# Side-chain changes in a minibinder against a Desulfatibacillum fibronectin type-III domain-containing protein

The target was a fibronectin type-III domain-containing protein from Desulfatibacillum.

Target sequence: MPGMRQYFICTLALILAFSIGCGKKGPPRAPHTQPPAPACGLEAEMLEDSRVRLTWNQAGCVAGGKVDGFAVFMAREKLDKEACKNCPMNFQRIATVHVGKFNPWQTQSDKAVHMTPVLEGFRYIFKVTAFGPGGEAQDSERVSVEAIPAAP

Starting binder sequence: QLFGDNDGLLSMFFPVLSPNGEIIFSKEVEFELKKGMSEEEVEKLFKKAEEEVLKAARKALKKKGYSEEVIKAKEKDIRQEFKEVLEAVKRNLQ

Structure prediction before any mutation:
Amino acid sequence: MPGMRQYFICTLALILAFSIGCGKKGPPRAPHTQPPAPACGLEAEMLEDSRVRLTWNQAGCVAGGKVDGFAVFMAREKLDKEACKNCPMNFQRIATVHVGKFNPWQTQSDKAVHMTPVLEGFRYIFKVTAFGPGGEAQDSERVSVEAIPAAP
Amino acid sequence: QLFGDNDGLLSMFFPVLSPNGEIIFSKEVEFELKKGMSEEEVEKLFKKAEEEVLKAARKALKKKGYSEEVIKAKEKDIRQEFKEVLEAVKRNLQ
Repeated sequence: MPGMRQYFICTLALILAFSIGCGKKGPPRAPHTQPPAPACGLEAEMLEDSRVRLTWNQAGCVAGGKVDGFAVFMAREKLDKEACKNCPMNFQRIATVHVGKFNPWQTQSDKAVHMTPVLEGFRYIFKVTAFGPGGEAQDSERVSVEAIPAAP
Repeated sequence: QLFGDNDGLLSMFFPVLSPNGEIIFSKEVEFELKKGMSEEEVEKLFKKAEEEVLKAARKALKKKGYSEEVIKAKEKDIRQEFKEVLEAVKRNLQ
């Protein structure tokens, strides 16, 4: 009869085989766990104190996966530079806006809002990316606003 | 109903722009705001966060070689942003 080592080795191999064969077992991520729809209705408004108010539809304009929040991105270029829609830009994430969490500028539950300071003399370009359990949406359309220097 | 029955999570980014309009410092601050917090409790949270952001900003701007005049201007901008957000939060807590 094989010794204790023989049983241990066989038992260990069997355990390893089960472990290896157990692939990724999380609940099946059914096809219905899809990314959110792209954020829509993004608008930028320059305010009088060198701030920009961004607003967009929080519920989306088309059906999509669940939305947990939005990443807000900003890029800038000097006003004396030729405007270029859809050019590559150095976007930086400037905010995360969570659905169902406190937002001191929000007055309607279906209209997301973010406020950011800007400098005069630049064109600012914004986009917003919804995210949720199904991953990240495609980016919103870009919007731009020009921060025109006020006369001294 | 912006602040229903759930506790709030407020994310604030403090991008500091150079004179050329580049982001030269940014710090995210998250606040857990609870229904029923007094204005005094909220003010204390904001003051603590403001001090942390100001300290980090000053350190980063000094390391990048900005003058004291520029640093003080940027600190003023940060304080103003905290003031404006705090006022908005207080309107929604009452």

All structures and changes in binding reported here were predicted, not measured.

## 1. N6H, L10M and Q80R

Variant N6H/L10M/Q80R was predicted to be strongly affinity-enhancing and became the incumbent. Unlike the starting design, it docked in a credible position. Met10, in the binder's first strand, lay against target Phe102 and Pro104, a nonpolar surface suited to its flexible side chain. Binder His6 grazed target residues 100–102, and Arg80 made no lasting contact. No single change could be credited.

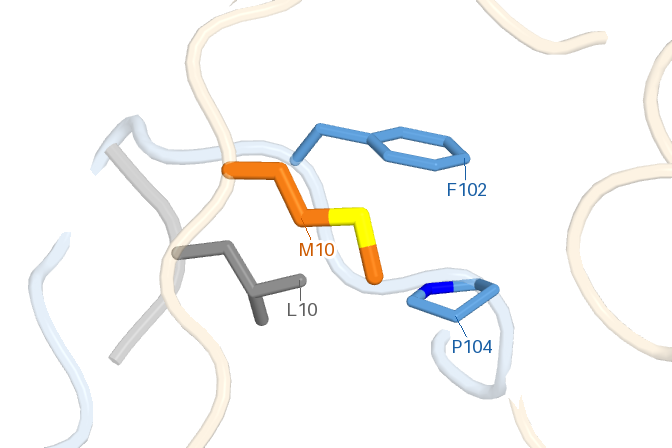
L10M near target Phe102 and Pro104, with the old side chain gray, the new one orange and target residues blue, as in all close-ups. In every panel, a dashed line is a polar contact in that particular model; some don't hold up in repeat predictions, and the text doesn't count them.

## 2. E81K and V89I

E81K with V89I was computed to be highly unfavorable and was discarded. No reliable complex emerged. In the binder's second helix, Glu81 had brushed target Arg51, and Val89 had rested on target Pro104. Lysine may have repelled the arginine, or isoleucine crowded the proline.

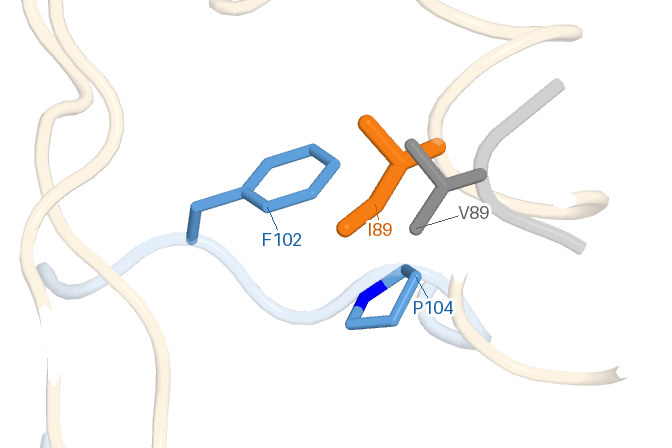
V89I near target Phe102 and Pro104.

## 3. F13P and L33R

When F13P and L33R were modeled, the complex was severely destabilized, and the incumbent stood. Binder Phe13 had covered target Ala95 and Thr96, and binder Leu33 had met target Phe102. The variant could not be placed with confidence. Proline tends to disrupt strands, and arginine brought charge to a hydrophobic contact, so either could have been responsible.

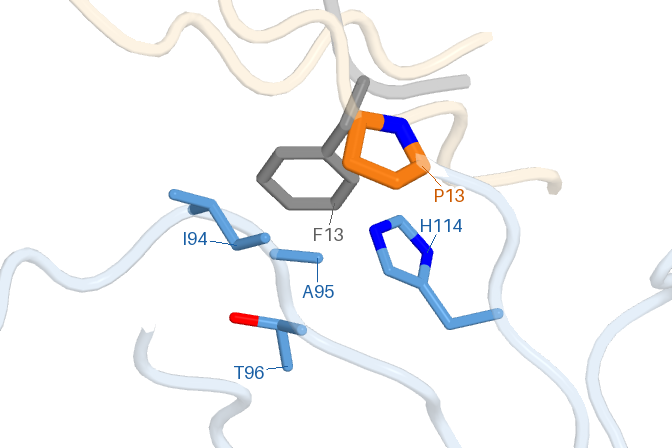
F13P near target Ile94, Ala95, Thr96 and His114.

## 4. L2M and N92E

Variant L2M/N92E was predicted to be strongly affinity-lowering and was rejected. Its binding position was unresolved. Binder Leu2 and Asn92 had both contacted target Phe102, and Asn92 had hydrogen-bonded to the backbone of target Pro104. Glutamate cannot ordinarily donate that bond, which may have mattered more than the conservative change at position 2.

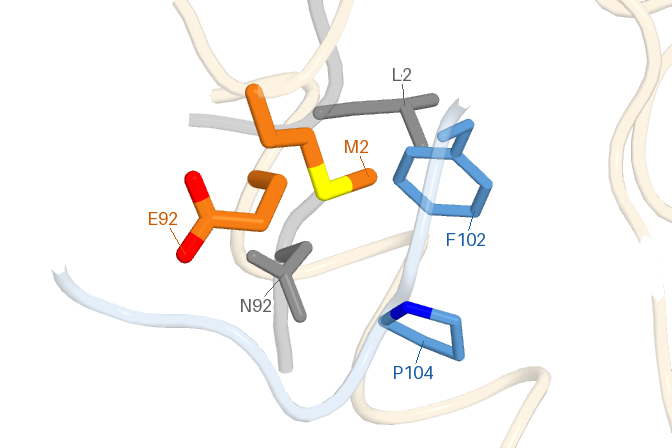
N92E and L2M near target Phe102 and Pro104.

## 5. M10I and N92W

M10I with N92W was highly unfavorable in the prediction and was dropped. No dependable docking remained. Both binder positions had engaged target Phe102 and Pro104, where branched isoleucine may have fitted less well than methionine, and tryptophan may have been too bulky to replace asparagine.

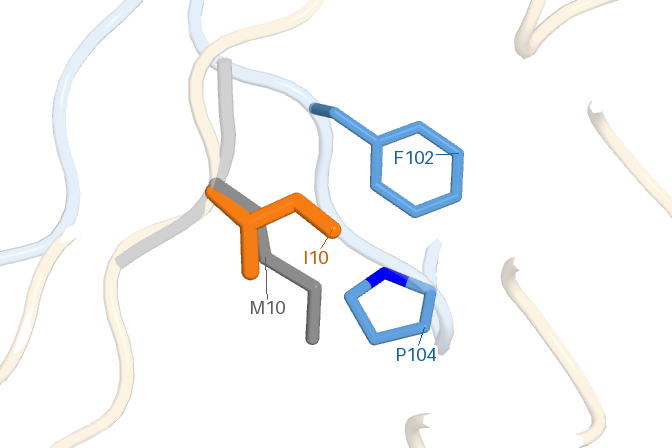
M10I near target Phe102 and Pro104.

## 6. F13Q and P19D

When F13Q and P19D were modeled, the complex was stabilized, and this variant became the incumbent. Binder Gln13 kept phenylalanine's contact with target Ala95 and added a hydrogen bond to the backbone of target Thr96, suggesting that this strand edge suited a polar amide. Binder Pro19 had only skimmed target Leu119, whereas the Asp19 backbone bonded to target Arg76, which lost its bond to binder Gly21. Binder Phe3 also gained contact with target Phe102. The two contributions were not separated.

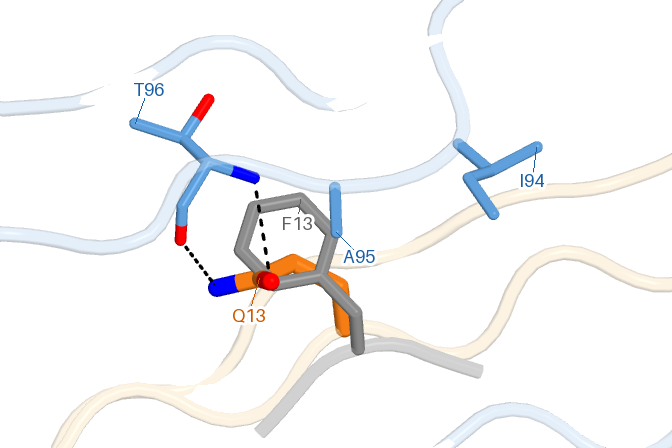
F13Q near target Ile94, Ala95 and Thr96.

## 7. V85Y and N92D

Variant V85Y/N92D was predicted to be affinity-lowering and was not kept. Binder Tyr85 lay against target Trp105, as valine had. Binder Asp92 still touched target Phe102 but lost the bond to the Pro104 backbone. Aspartate has asparagine's shape without its donor group, a plausible cause of the decline.

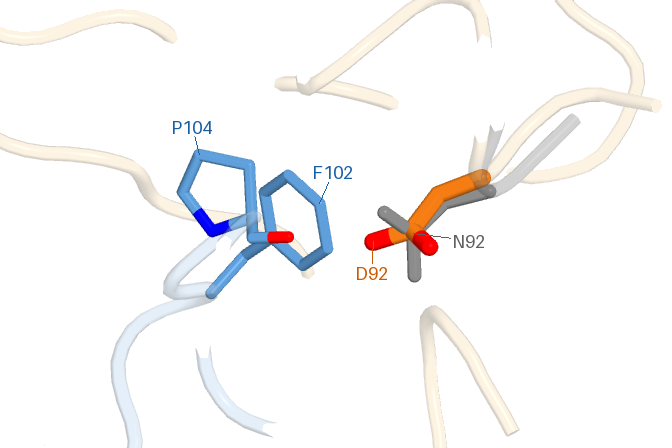
N92D near target Phe102 and Pro104.

## 8. L9V and E81D

L9V with E81D had essentially no predicted effect, and the incumbent stayed. Binder Val9 preserved both the packing on target Lys101 and the backbone pairing with target Phe102. The shorter binder Asp81 gave up the salt bridge that Glu81 now formed with target Arg51 and only grazed target Pro117, against which binder Pro15 newly settled. The bridge was apparently dispensable or compensated here.

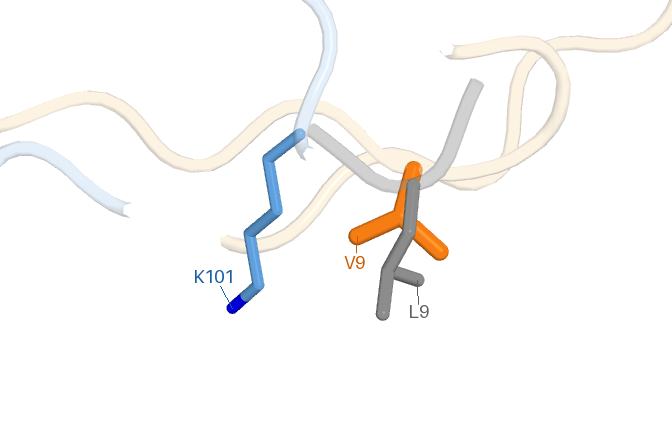
L9V near target Lys101.

## 9. S18V and E81D

When S18V and E81D were modeled, the complex was greatly destabilized, and the pair was discarded. No trustworthy arrangement was found. Binder Ser18 had lightly touched target Arg76, while Glu81 had paired with target Arg51. Because E81D was tolerated in trial 8, suspicion fell on valine, whose branching may have distorted the binder loop.

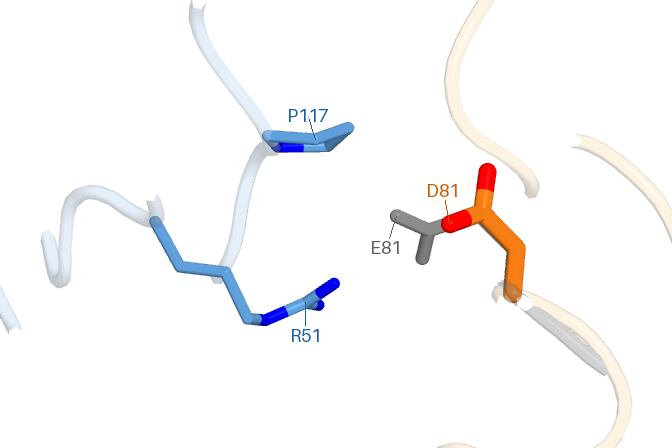
E81D near target Arg51 and Pro117, with the variant laid onto the earlier design's pose.

## 10. I23V, E41D and A88V

Variant I23V/E41D/A88V was predicted to be sharply affinity-lowering and was rejected. Binder Val23 retained isoleucine's backbone bond and packing with target Gln92 but no longer reached target Ile94. Binder position 88 stayed against target Pro104 and Trp105, and position 41 had no stable target contact either way. These modest differences did not explain so large a loss.

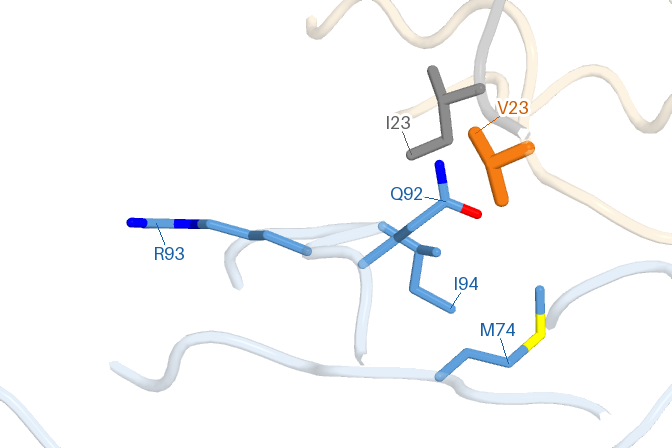
I23V near target Met74, Gln92, Arg93 and Ile94.

## 11. F3Y, V85A and A88V

F3Y with V85A and A88V was computed to be very unfavorable and was not kept. Binder Tyr3 stayed on target Phe102 and bonded to the Pro104 backbone, while binder Asn92 lost both of those contacts. Binder Ala85 and Val88 each touched target Pro104 and Trp105, and binder Leu2 reached target residues 106–108. The new contacts evidently did not compensate, perhaps because the added bulk at position 88 shifted the helix.

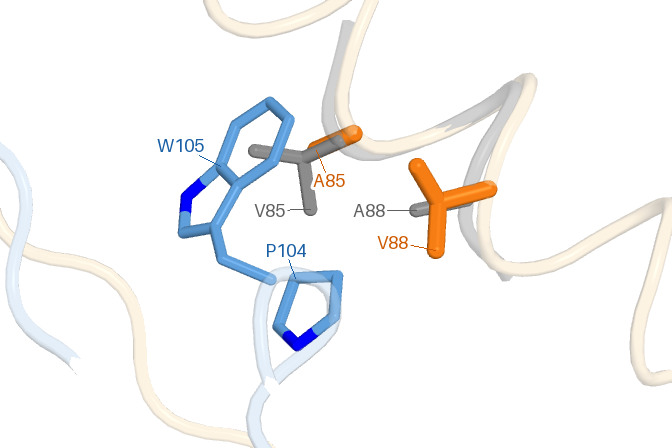
A88V and V85A near target Pro104 and Trp105, with the old binder laid onto the new pose.

## 12. G21P, E81D and N92L

When G21P, E81D and N92L were modeled, the complex was heavily destabilized, and the incumbent remained. Binder Pro21 met target Arg76 and Phe122 but lost glycine's backbone bond to target Gln92. Binder Asp81 left target Arg51, and Leu92 touched target Phe102 without bonding to Pro104. The binder also lost its Gln13 bond to target Thr96 and its Ala88 contact with target Pro104. New contacts from binder Pro15 to target Pro117 and from Ser18 to target Arg76 apparently fell short of offsetting these losses.

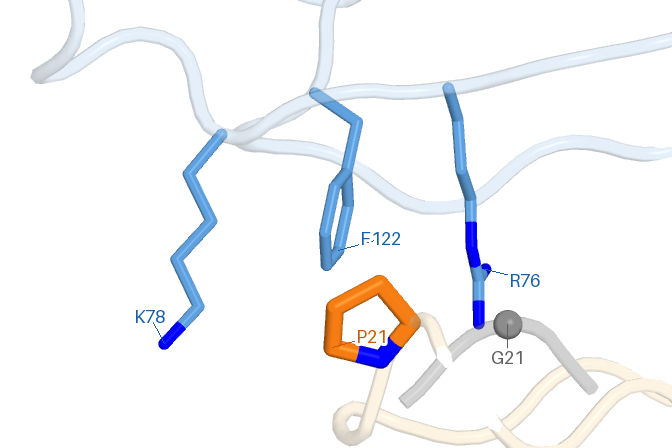
G21P near target Arg76, Lys78 and Phe122.

## 13. G21P and E81D

Variant G21P/E81D was predicted to be strongly affinity-lowering and was discarded, so the previous loss had not required N92L. Binder Asp81 kept the salt bridge to target Arg51, and binder Ser18 bonded to target Arg76. However, the bonds from binder positions 21 and 13 to target Gln92 and Thr96 again disappeared. Proline, which only brushed Arg76, was the likelier cause, since it lacks a backbone NH and restricts loop geometry.

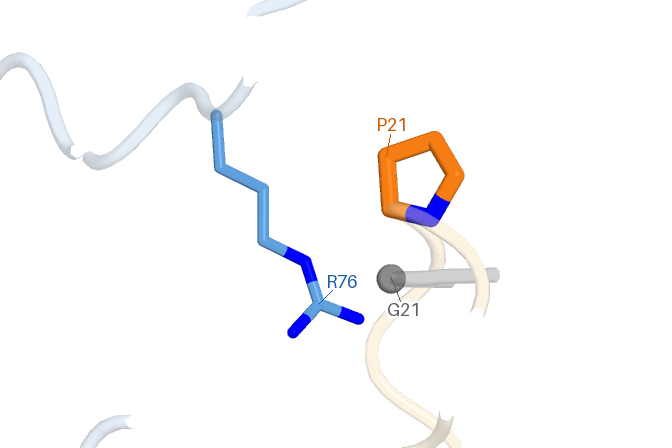
G21P near target Arg76.

## 14. L9F and N92L

L9F with N92L was unfavorable in the model and was dropped. Binder Phe9 kept the backbone pairing with target Phe102 but lost the packing on target Lys101. Binder Leu92 lay against target Phe102 and Pro104 without asparagine's hydrogen bond. Either loss could have contributed.

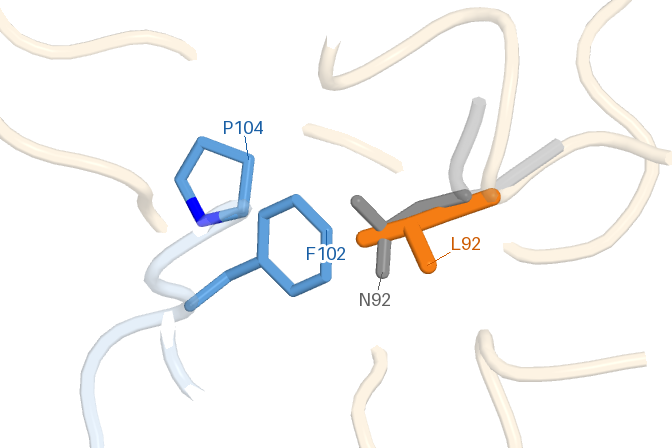
N92L near target Phe102 and Pro104.

## 15. I23F and E30N

When I23F and E30N were modeled, the complex was greatly destabilized, and neither was retained. Binder Phe23 still contacted target Gln92 and Ile94 but lost its backbone bond to the former. Binder Asn30 reduced a salt bridge with target Lys101 to a neutral hydrogen bond. The binder's Glu81 bridge to target Arg51 and Asn92 bond to target Pro104 also vanished. These polar losses probably outweighed new contacts from binder His6 to target Lys101 and Phe102 and from Gly21 to target Arg76.

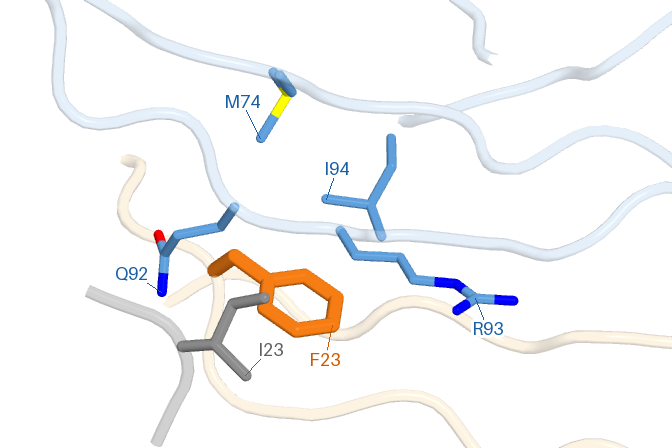
I23F near target Met74, Gln92, Arg93 and Ile94.

## 16. H6Y and G21Y

Variant H6Y/G21Y was predicted to be severely affinity-lowering and was rejected. Its placement on the target was uncertain. In the incumbent, binder His6 had bonded to the backbone of target Gly100, and the Gly21 backbone to target Gln92. Tyrosine, like proline, may have denied position 21 a conformation available to glycine, although H6Y could also have contributed.

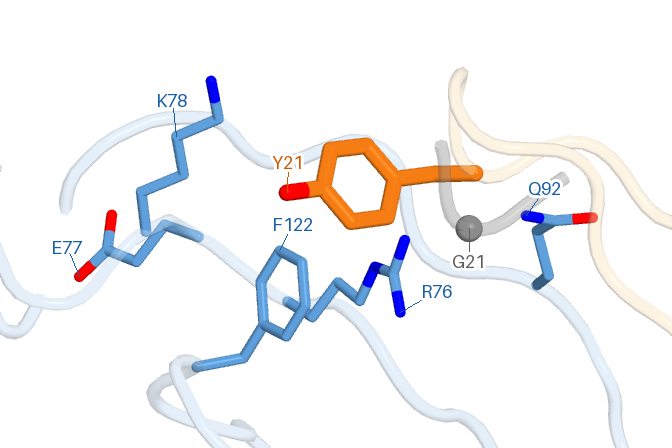
G21Y near target Arg76, Glu77, Lys78, Gln92 and Phe122, with the variant laid onto the earlier design's pose.

## 17. I24L and E84Y

I24L with E84Y was computed to be highly favorable, and the variant became the incumbent. Glu84, in the binder's second helix, had sat near the like-charged target Asp49. Tyr84 removed that pairing and lay against target Arg51 and Trp105, both good partners for an aromatic ring. Binder Ser18 and Glu28 gained hydrogen bonds to target Arg76 and His98, respectively, and binder Asn92 gained packing on target Pro104. Binder position 24 made no persistent contact before or after, so E84Y was the likelier, though unisolated, source of the gain.

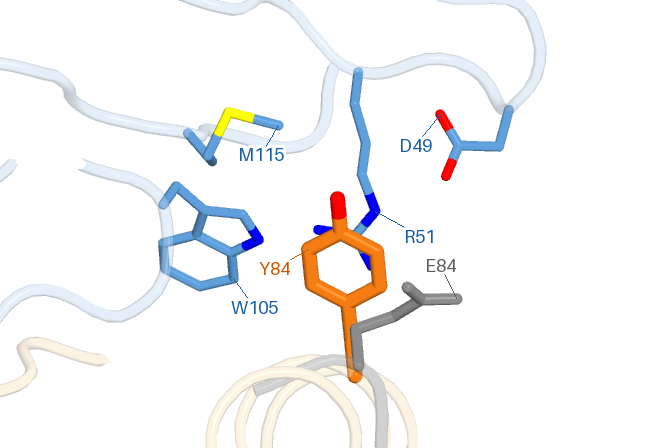
E84Y near target Asp49, Arg51, Trp105 and Met115.

## The best design and the target's preferences

The best design came from trial 17 and carried N6H, L10M, F13Q, P19D, I24L, Q80R and E84Y. Its interface was modeled with confidence, and it was predicted to bind far better than the starting design.

Best binder sequence: QLFGDHDGLMSMQFPVLSDNGEILFSKEVEFELKKGMSEEEVEKLFKKAEEEVLKAARKALKKKGYSEEVIKAKEKDIRREFKYVLEAVKRNLQ

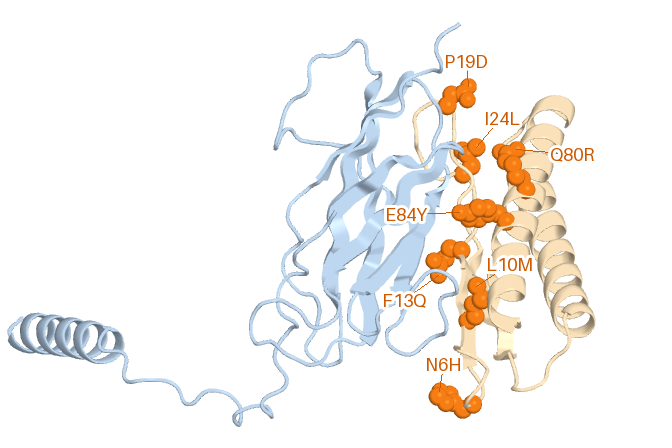
The whole final complex, with the target pale blue, the binder pale orange and side chains that differ from the start as orange spheres.

The predictions favored nonpolar coverage of target Phe102, Pro104 and Trp105, supplied by binder Leu2, Phe3, Met10, Leu33, Val85, Ala88 and Val89. They also favored an aromatic ring at binder position 84, against target Arg51 and Trp105. Binder amides at positions 13 and 92 suited the target backbone at Thr96 and Pro104, and glutamates at 30 and 81 complemented target Lys101 and Arg51. Binder position 9 paired with the target Phe102 backbone as either leucine or valine. The binder loop spanning positions 18–23 offered its backbone to target Arg76 and Gln92, and fared best with Ser18, Gly21 and Ile23.

The predictions argued against negative charge near target Asp49, positive charge facing target Arg51, proline in the binder's first strand, enlarging binder Ala88, and replacing binder Gly21 or Asn92. Because every trial combined changes, these preferences remained inferences.